# Shaping a minibinder against Tbd_2579

The starting design is a helical, 94-residue minibinder set against the UPF0301 protein Tbd_2579 from Thiobacillus denitrificans.

Target: MENVNLTNHFLIAMPGMVDPNFNGTLTYICDHSDQGALGVVVNRPIDLDLSTLFEQIGLSLPEGLHGEIVYFGGPVQTERGFVLHTPPLTFSSTLTVNDAVSLTTSKDVLEAVSQGAGPEKFIVSLGYAGWSAGQLEDELKQNAWLSVAADPQVIFDLAPEERLPAAMKLLGIDFASLSDEAGHA

Starting design: SKYRLSEKERLRLLKKFMRRAGGKSKDKGKEDLAAKQLEEQLEKGFENLTEEYIEEFVEMAKPAFGDLSEEEVEELRELLYSIWIKAKERKARR

Structure prediction before any mutation:
Amino acid sequence: MENVNLTNHFLIAMPGMVDPNFNGTLTYICDHSDQGALGVVVNRPIDLDLSTLFEQIGLSLPEGLHGEIVYFGGPVQTERGFVLHTPPLTFSSTLTVNDAVSLTTSKDVLEAVSQGAGPEKFIVSLGYAGWSAGQLEDELKQNAWLSVAADPQVIFDLAPEERLPAAMKLLGIDFASLSDEAGHA
Amino acid sequence: SKYRLSEKERLRLLKKFMRRAGGKSKDKGKEDLAAKQLEEQLEKGFENLTEEYIEEFVEMAKPAFGDLSEEEVEELRELLYSIWIKAKERKARR
């Protein structure tokens, strides 16, 4: 419990979550340490399509991406773009989560997308979710969240309304894997 | 009430829905342990939920299992409510 590390996990908001920023949400944890945590909500679209965002920042959007939408990533810095992507390419301001996922906050990732040289799969969010030191651990003790090891396909390959059910499904699989380890104890 | 499942019945349904979600353990003893661990996590998560919120959790969980029959939906509801009732009763004794 004391050294739980939820980097590369999903948080599933429990039904009693009253905070309107997080009720009904699936959040991907990009970093979790004794200094706090950083995550991005991945199942809450906003009323802004990606083509409109690119137009506003002076970039063209390749034709194949014109149906894509922008997401609410969390309540912190909602004026800023946060791009989750795979593969974990490195841009000017990139946090590498693992061998599959990075979070980039610099405009150069969007410039690369505009030029047809961006990451293979990505989502663009406004804002992020932050937890101060000890805060996420306290919320877990209060049962505000279920957690499960993330599968990046849930983020990049499913429609937003499918992502929470997919994370719930992962819980059954994750517990089966733990049983293989616990059975040897 | 139909929400008063035995521990054996809860474990049977937990394993059924874990298999439906894609769990394919071939070791029944390990599957039993995993189901008990999942029940404990759900029990802790449910102890502070009102009845309205446990029904919301049932609805949240249903899509994870694909196209459930009406009978399977009722089994899922029975399972989750049974765990919730157990959690509430345990909390009330503290």

On the binder's helix 3, Phe57 and Met60 cover a nonpolar patch that includes target Ile12, Met14, Pro15 and Met168. On helix 2, Gln37, Leu38 and Gln41 gather around target Phe175, while Ala21 on helix 1 meets target Lys169.

All structures and effects here come from computation, not experiment. Each step edits the running best, initially the starting design, and residues are the binder's unless marked as the target's.

## The faces of helices 2 and 3

Do R20E, Q37L and Y53S tend to improve or spoil binding? In the prediction they seem to do neither, and are not kept. Leu37 preserves glutamine's contact with target Phe175 and adds target Ser179, while position 20 stays peripheral. Ser53 gives up most of tyrosine's contact with target Pro15 and Gly16, suggesting that the ring is dispensable.

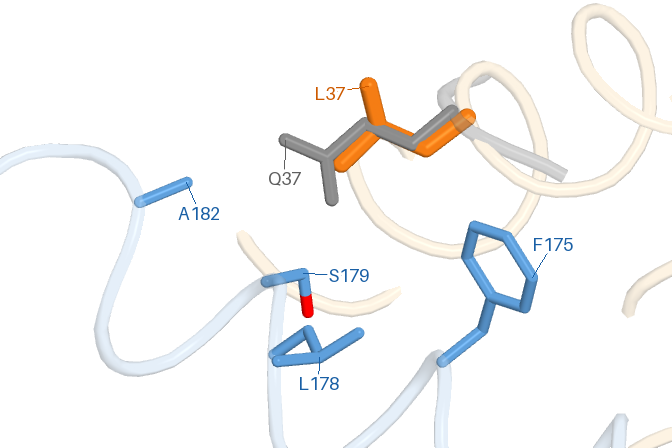
Q37L is shown near target Phe175 and Ser179, with the old side chain gray, the new one orange and target residues blue. Dashes in these pictures mark polar contacts in a single prediction; the text follows the consensus of the predictions, so the two can differ.

Do A34R, M60E and P63A sacrifice binding strength? Yes, much predicted strength is lost, so they are dropped. Met60 had rested against target Ile12, Leu164 and Met168, and Pro63 against target Pro165. The variant cannot be placed reliably, but burying a charge in that greasy patch is a plausible cost.

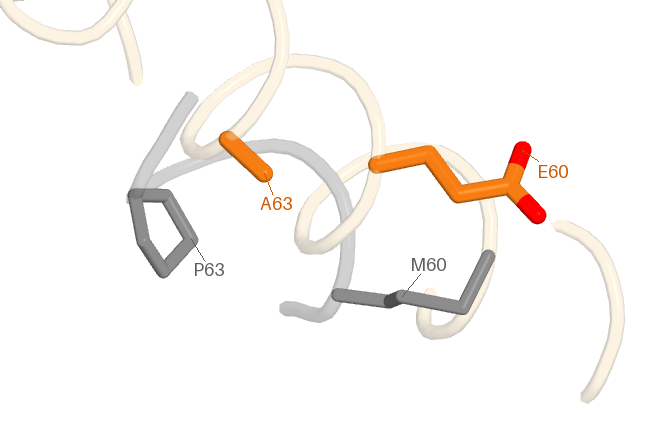
M60E and P63A are shown with the old binder laid onto the new pose.

What's the likely effect of G23K, L33D and Y53D? Likely no real change in predicted binding, so the running best stands. Unlike glycine, Lys23 hydrogen-bonds to the backbone of target Lys169 and meets target Gly172 and Ile173. Asp33 grazes target Ser179, and Asp53 keeps target Pro15 but loses target Gly16. Gains and losses may cancel.

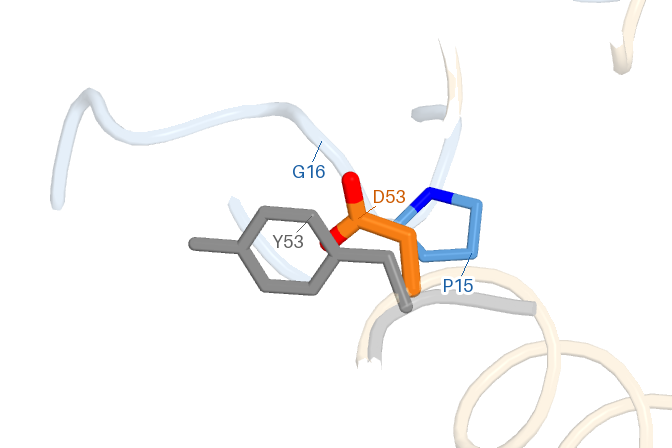
Y53D is shown beside target Pro15 and Gly16.

Would E56Y, F57Y and A64V improve or spoil binding? They are predicted to spoil it badly and are discarded. Phe57 had nestled among target Met14, Pro15, Leu146 and Met168, with Ala64 against target Met168 and Lys169. All three edits add bulk and may crowd this face, though no dependable pose confirms it.

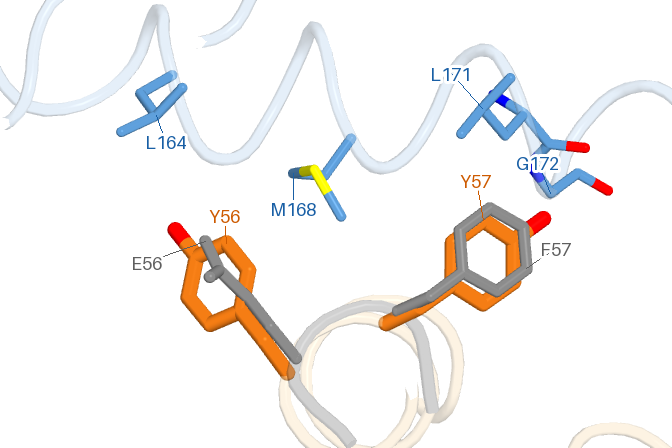
F57Y and E56Y are shown with target Leu164, Met168, Leu171 and Gly172, the old binder laid onto the new pose.

Is strength sacrificed by Q37H, K44R and M60E? Yes, predicted strength falls sharply, and none is kept. The new contacts are uncertain. Glutamate again replaces the nonpolar Met60 in a large loss, which strengthens the suspicion against it without isolating it.

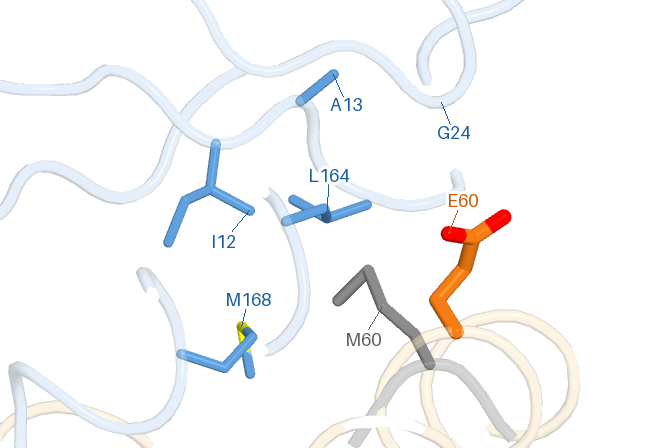
M60E is shown with target Ile12, Leu164 and Met168.

What is likely to follow from K30T, G45H and A64W? A large loss in predicted binding, leaving the running best unchanged. Gly45 had lain near target Met14 and Asn143, and Ala64 against target Met168. Rings may not fit at these small residues' positions, but there is no trustworthy pose to check.

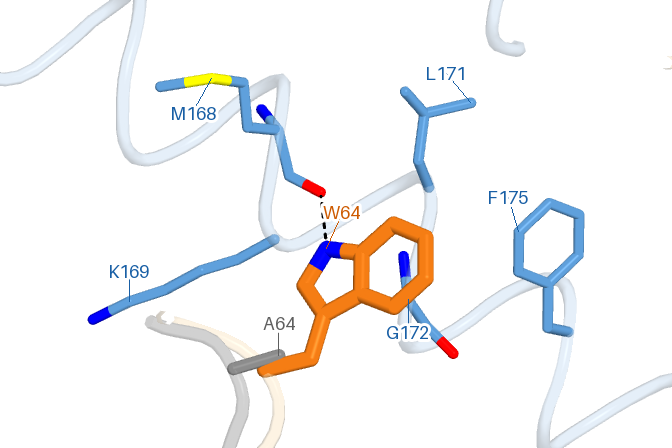
A64W is shown with target Met168, Lys169 and Phe175, the old binder laid onto the new pose.

## Around target Phe175

Do A21I, K30N and Q37L help or harm binding? The prediction suggests neither, so they are set aside. Ile21 extends alanine's reach to target Ile173, Asn30 retains the backbone hydrogen bond to target Ser179, and Leu37 stays on target Phe175. Contacts lost elsewhere, with target Leu146 and Met14, may offset the additions.

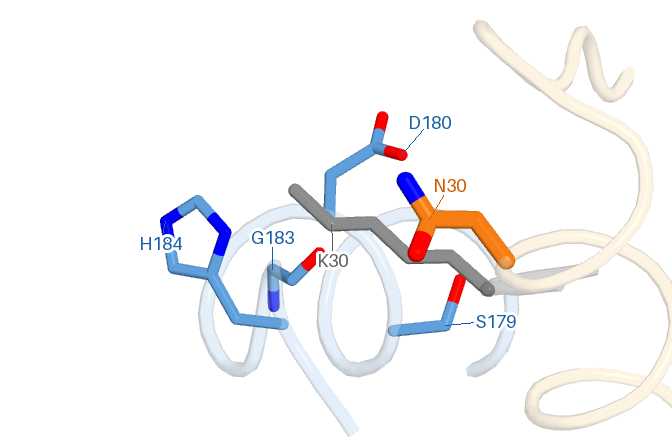
K30N is shown near target Ser179 and Asp180.

Do M18R, Q41K and G45A sacrifice binding strength? No, predicted strength improves greatly, and this becomes the running best. Where Met18 only brushed target Gly172, Arg18 hydrogen-bonds to the backbone of target Ala176. Lys41 keeps target Phe175 and trades target Leu146 for Leu178, while position 45 remains in light contact. Long, basic side chains may suit this region by combining nonpolar stems with hydrogen-bonding tips. However, the pose shifts, and no edit can take sole credit.

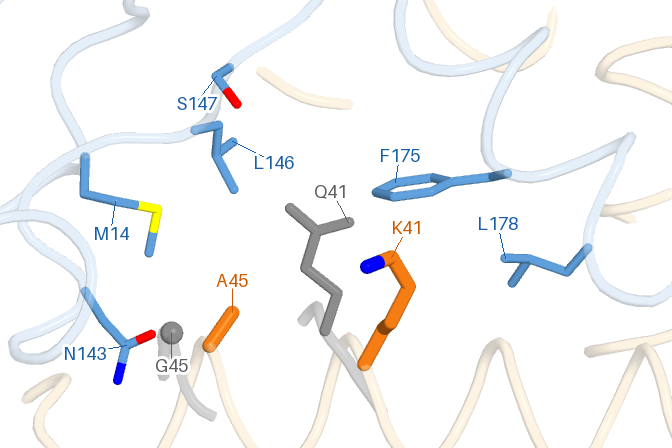
Q41K and G45A are shown with target Met14, Leu146, Phe175 and Leu178.

What's the likely effect of G23A, Q37L and E78L? Little change in predicted binding, so they are not carried forward. In a shifted pose, Ala23 gains contact with target Ile173, but Leu37 loses glutamine's hydrogen bond to the backbone of target Ser179, perhaps an even trade. Position 78 makes no lasting contact either way.

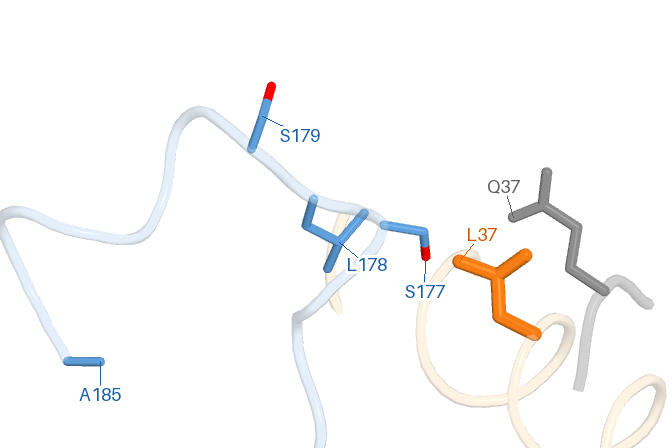
Q37L is shown near target Ser177, Leu178 and Ser179.

Do G23V, L38I and F57S tend to improve or spoil binding? They spoil it severely in the prediction and are dropped. No reliable pose emerges. Serine probably cannot fill Phe57's nonpolar site, and isoleucine's branching may disturb the fit Leu38 had against target Phe175.

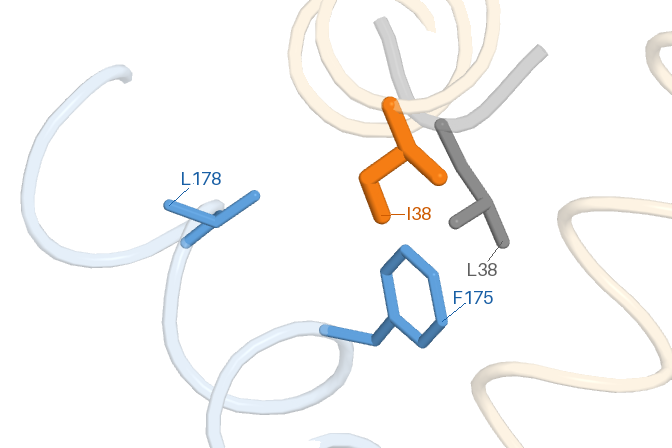
L38I is shown with target Phe175 and Leu178.

## Across the junction of helices 2 and 3

Do Q37L, K44N and Y53G cost binding strength? No, predicted strength improves, and all three enter the running best. Position 37 moves from target Leu178 and Ser179 to target Phe175, a natural partner for leucine. Asn44 keeps the backbone hydrogen bond to target Asn143, and Gly53 only skims target Pro15. As the pose shifts, Lys41 gains target Leu146 and Arg18 switches its bond to the backbone of target Gly172. Earlier sets containing Q37L were neutral, so any benefit from it probably depends on context.

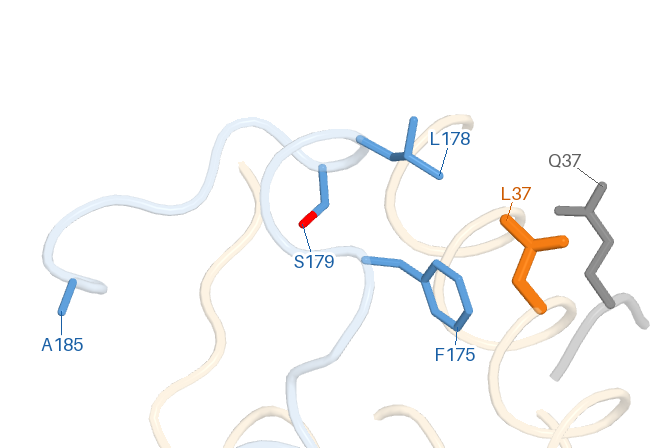
Q37L is shown with target Phe175, Leu178 and Ser179.

What should be expected of N44K, L49M and E56L? A loss in predicted binding, so the running best stays. Leu49 touched target Met14 and Pro15, whereas Met49 retains only the proline. Positions 44 and 56 keep their contacts. Poorer packing at position 49 is one possible cause, although undoing K44N could also matter.

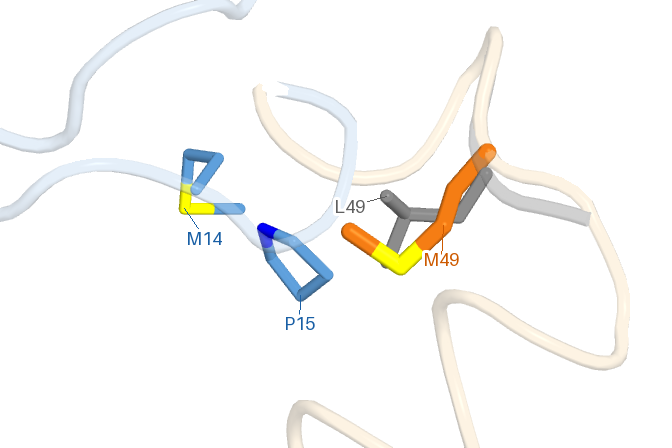
L49M is shown beside target Met14 and Pro15.

Would L37W, K41Q and G53I improve or spoil binding? They are predicted to spoil it greatly and are rejected. Lys41 had lain along target Leu146, Leu171 and Phe175, with a hydrogen bond to the backbone of target Ser147 and a salt bridge to target Asp174. The shorter, neutral Gln41 holds none of these, which plausibly explains much of the loss. The pose also moves, with Trp37 leaving target Phe175 and Ile53 meeting target Gly16.

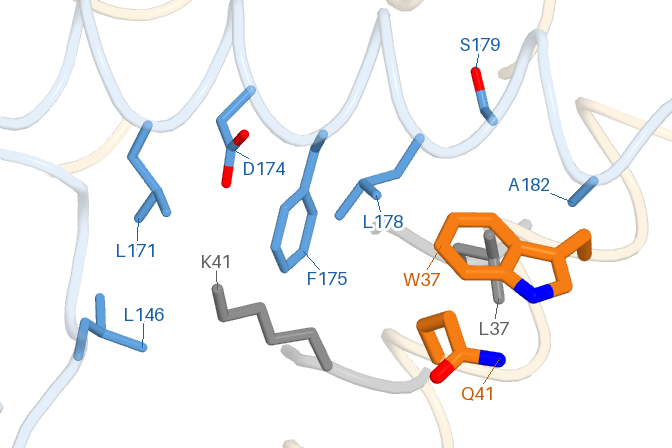
K41Q and L37W are shown with target Leu146, Asp174, Phe175 and Leu178.

## Helix 1 and the adjoining surfaces

Do R20K, G23A and E43S sacrifice binding strength? No, predicted strength improves slightly, giving a new running best. Ala23 settles against target Ile173, which glycine hardly reached, while positions 20 and 43 have no stable contact before or after. The added methyl group may help, though G23A also appeared in a neutral step.

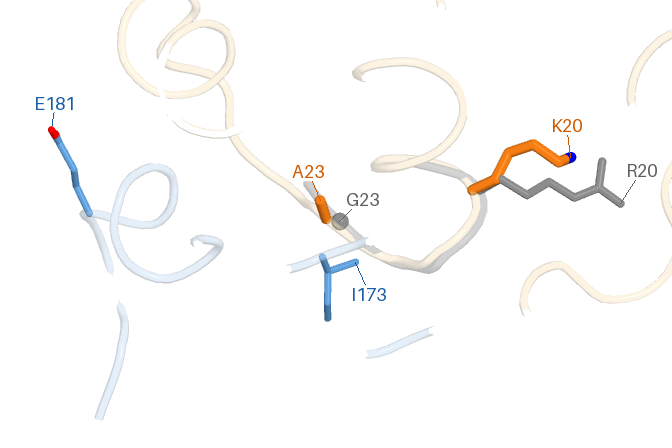
G23A and R20K are shown with target Ile173 and Glu181.

What's the likely effect of A21Y, A34V and A45W? A large predicted loss in binding, so the alanines stay. Each had touched the target lightly. Now Val34 meets target Leu178 and Ser179, Trp45 meets target Leu146, Leu171 and Phe175, and Tyr21 grazes target Ala176. Leu49 loses target Pro15, but the contacts do not readily explain so large a drop.

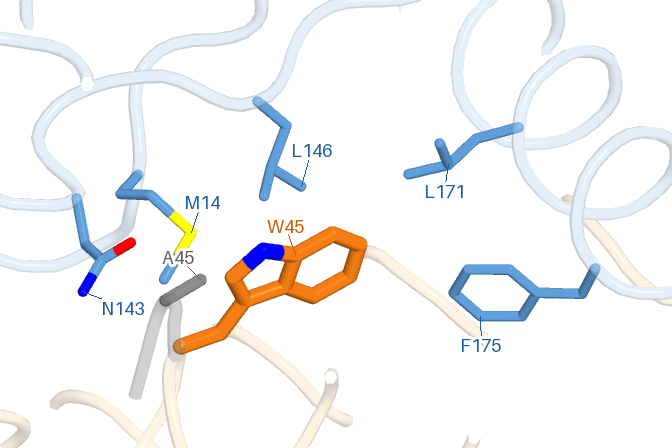
A45W is shown with target Leu146, Leu171 and Phe175.

Do R18N, L38T and M60F tend to improve or spoil binding? They are expected to spoil it badly and are not kept. Asn18 lacks arginine's hydrogen bonds to the backbone of target Gly172 and Asp174, and Thr38 loosens leucine's contact with target Gly172 and Phe175. Phe60 keeps target Met168 but exchanges target Pro15 for Ile12 and Leu164. Shorter reach at positions 18 and 38 is a reasonable explanation, though Phe60 may contribute.

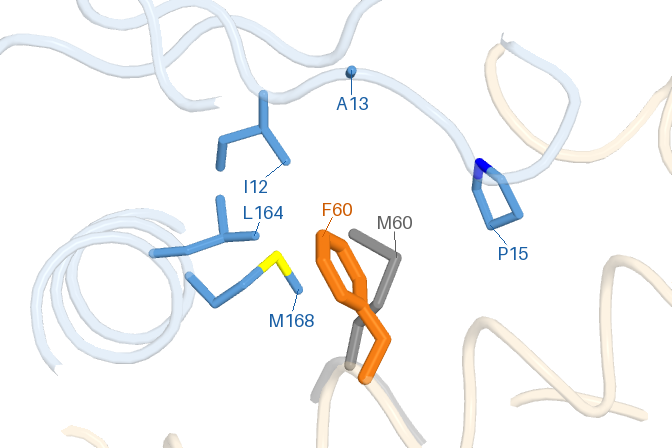
M60F is shown with target Ile12, Pro15, Leu164 and Met168.

## The whole interface

The overall best carries M18R, R20K, G23A, Q37L, Q41K, E43S, K44N, G45A and Y53G. It is predicted to bind far better than the start, with a confidently modelled interface.

Final design: SKYRLSEKERLRLLKKFRRKAGAKSKDKGKEDLAAKLLEEKLSNAFENLTEEGIEEFVEMAKPAFGDLSEEEVEELRELLYSIWIKAKERKARR

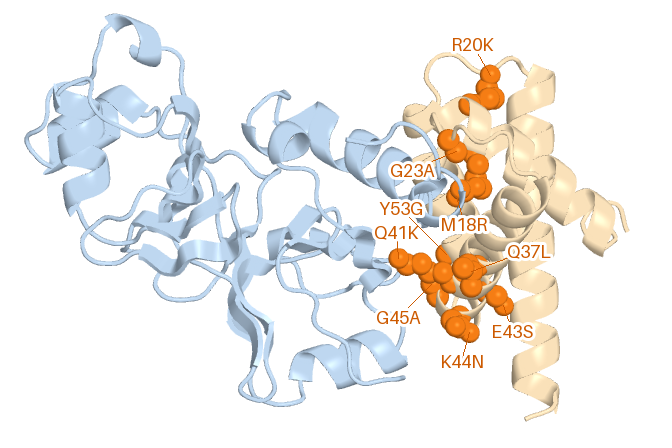
The final complex shows the target in pale blue and the binder in pale orange, with side chains that differ from the start as orange spheres.

The predictions favor long, basic side chains at two binder positions: Arg18, reaching the backbone of target Gly172 and Asp174, and Lys41, combining nonpolar contact with a salt bridge to target Asp174. They also favor Leu37 and Leu38 against target Phe175, and nonpolar Leu49, Phe57 and Met60 across target Met14, Pro15 and Met168. Alanine at position 23 may add a little, and position 53 needs no ring.

Because the edits came in groups, the cautions are inferences. The predictions favor avoiding negative charge at position 60, small polar residues at 38 and 57, shorter neutral residues at 18 and 41, and added bulk at Ala45 and Ala64.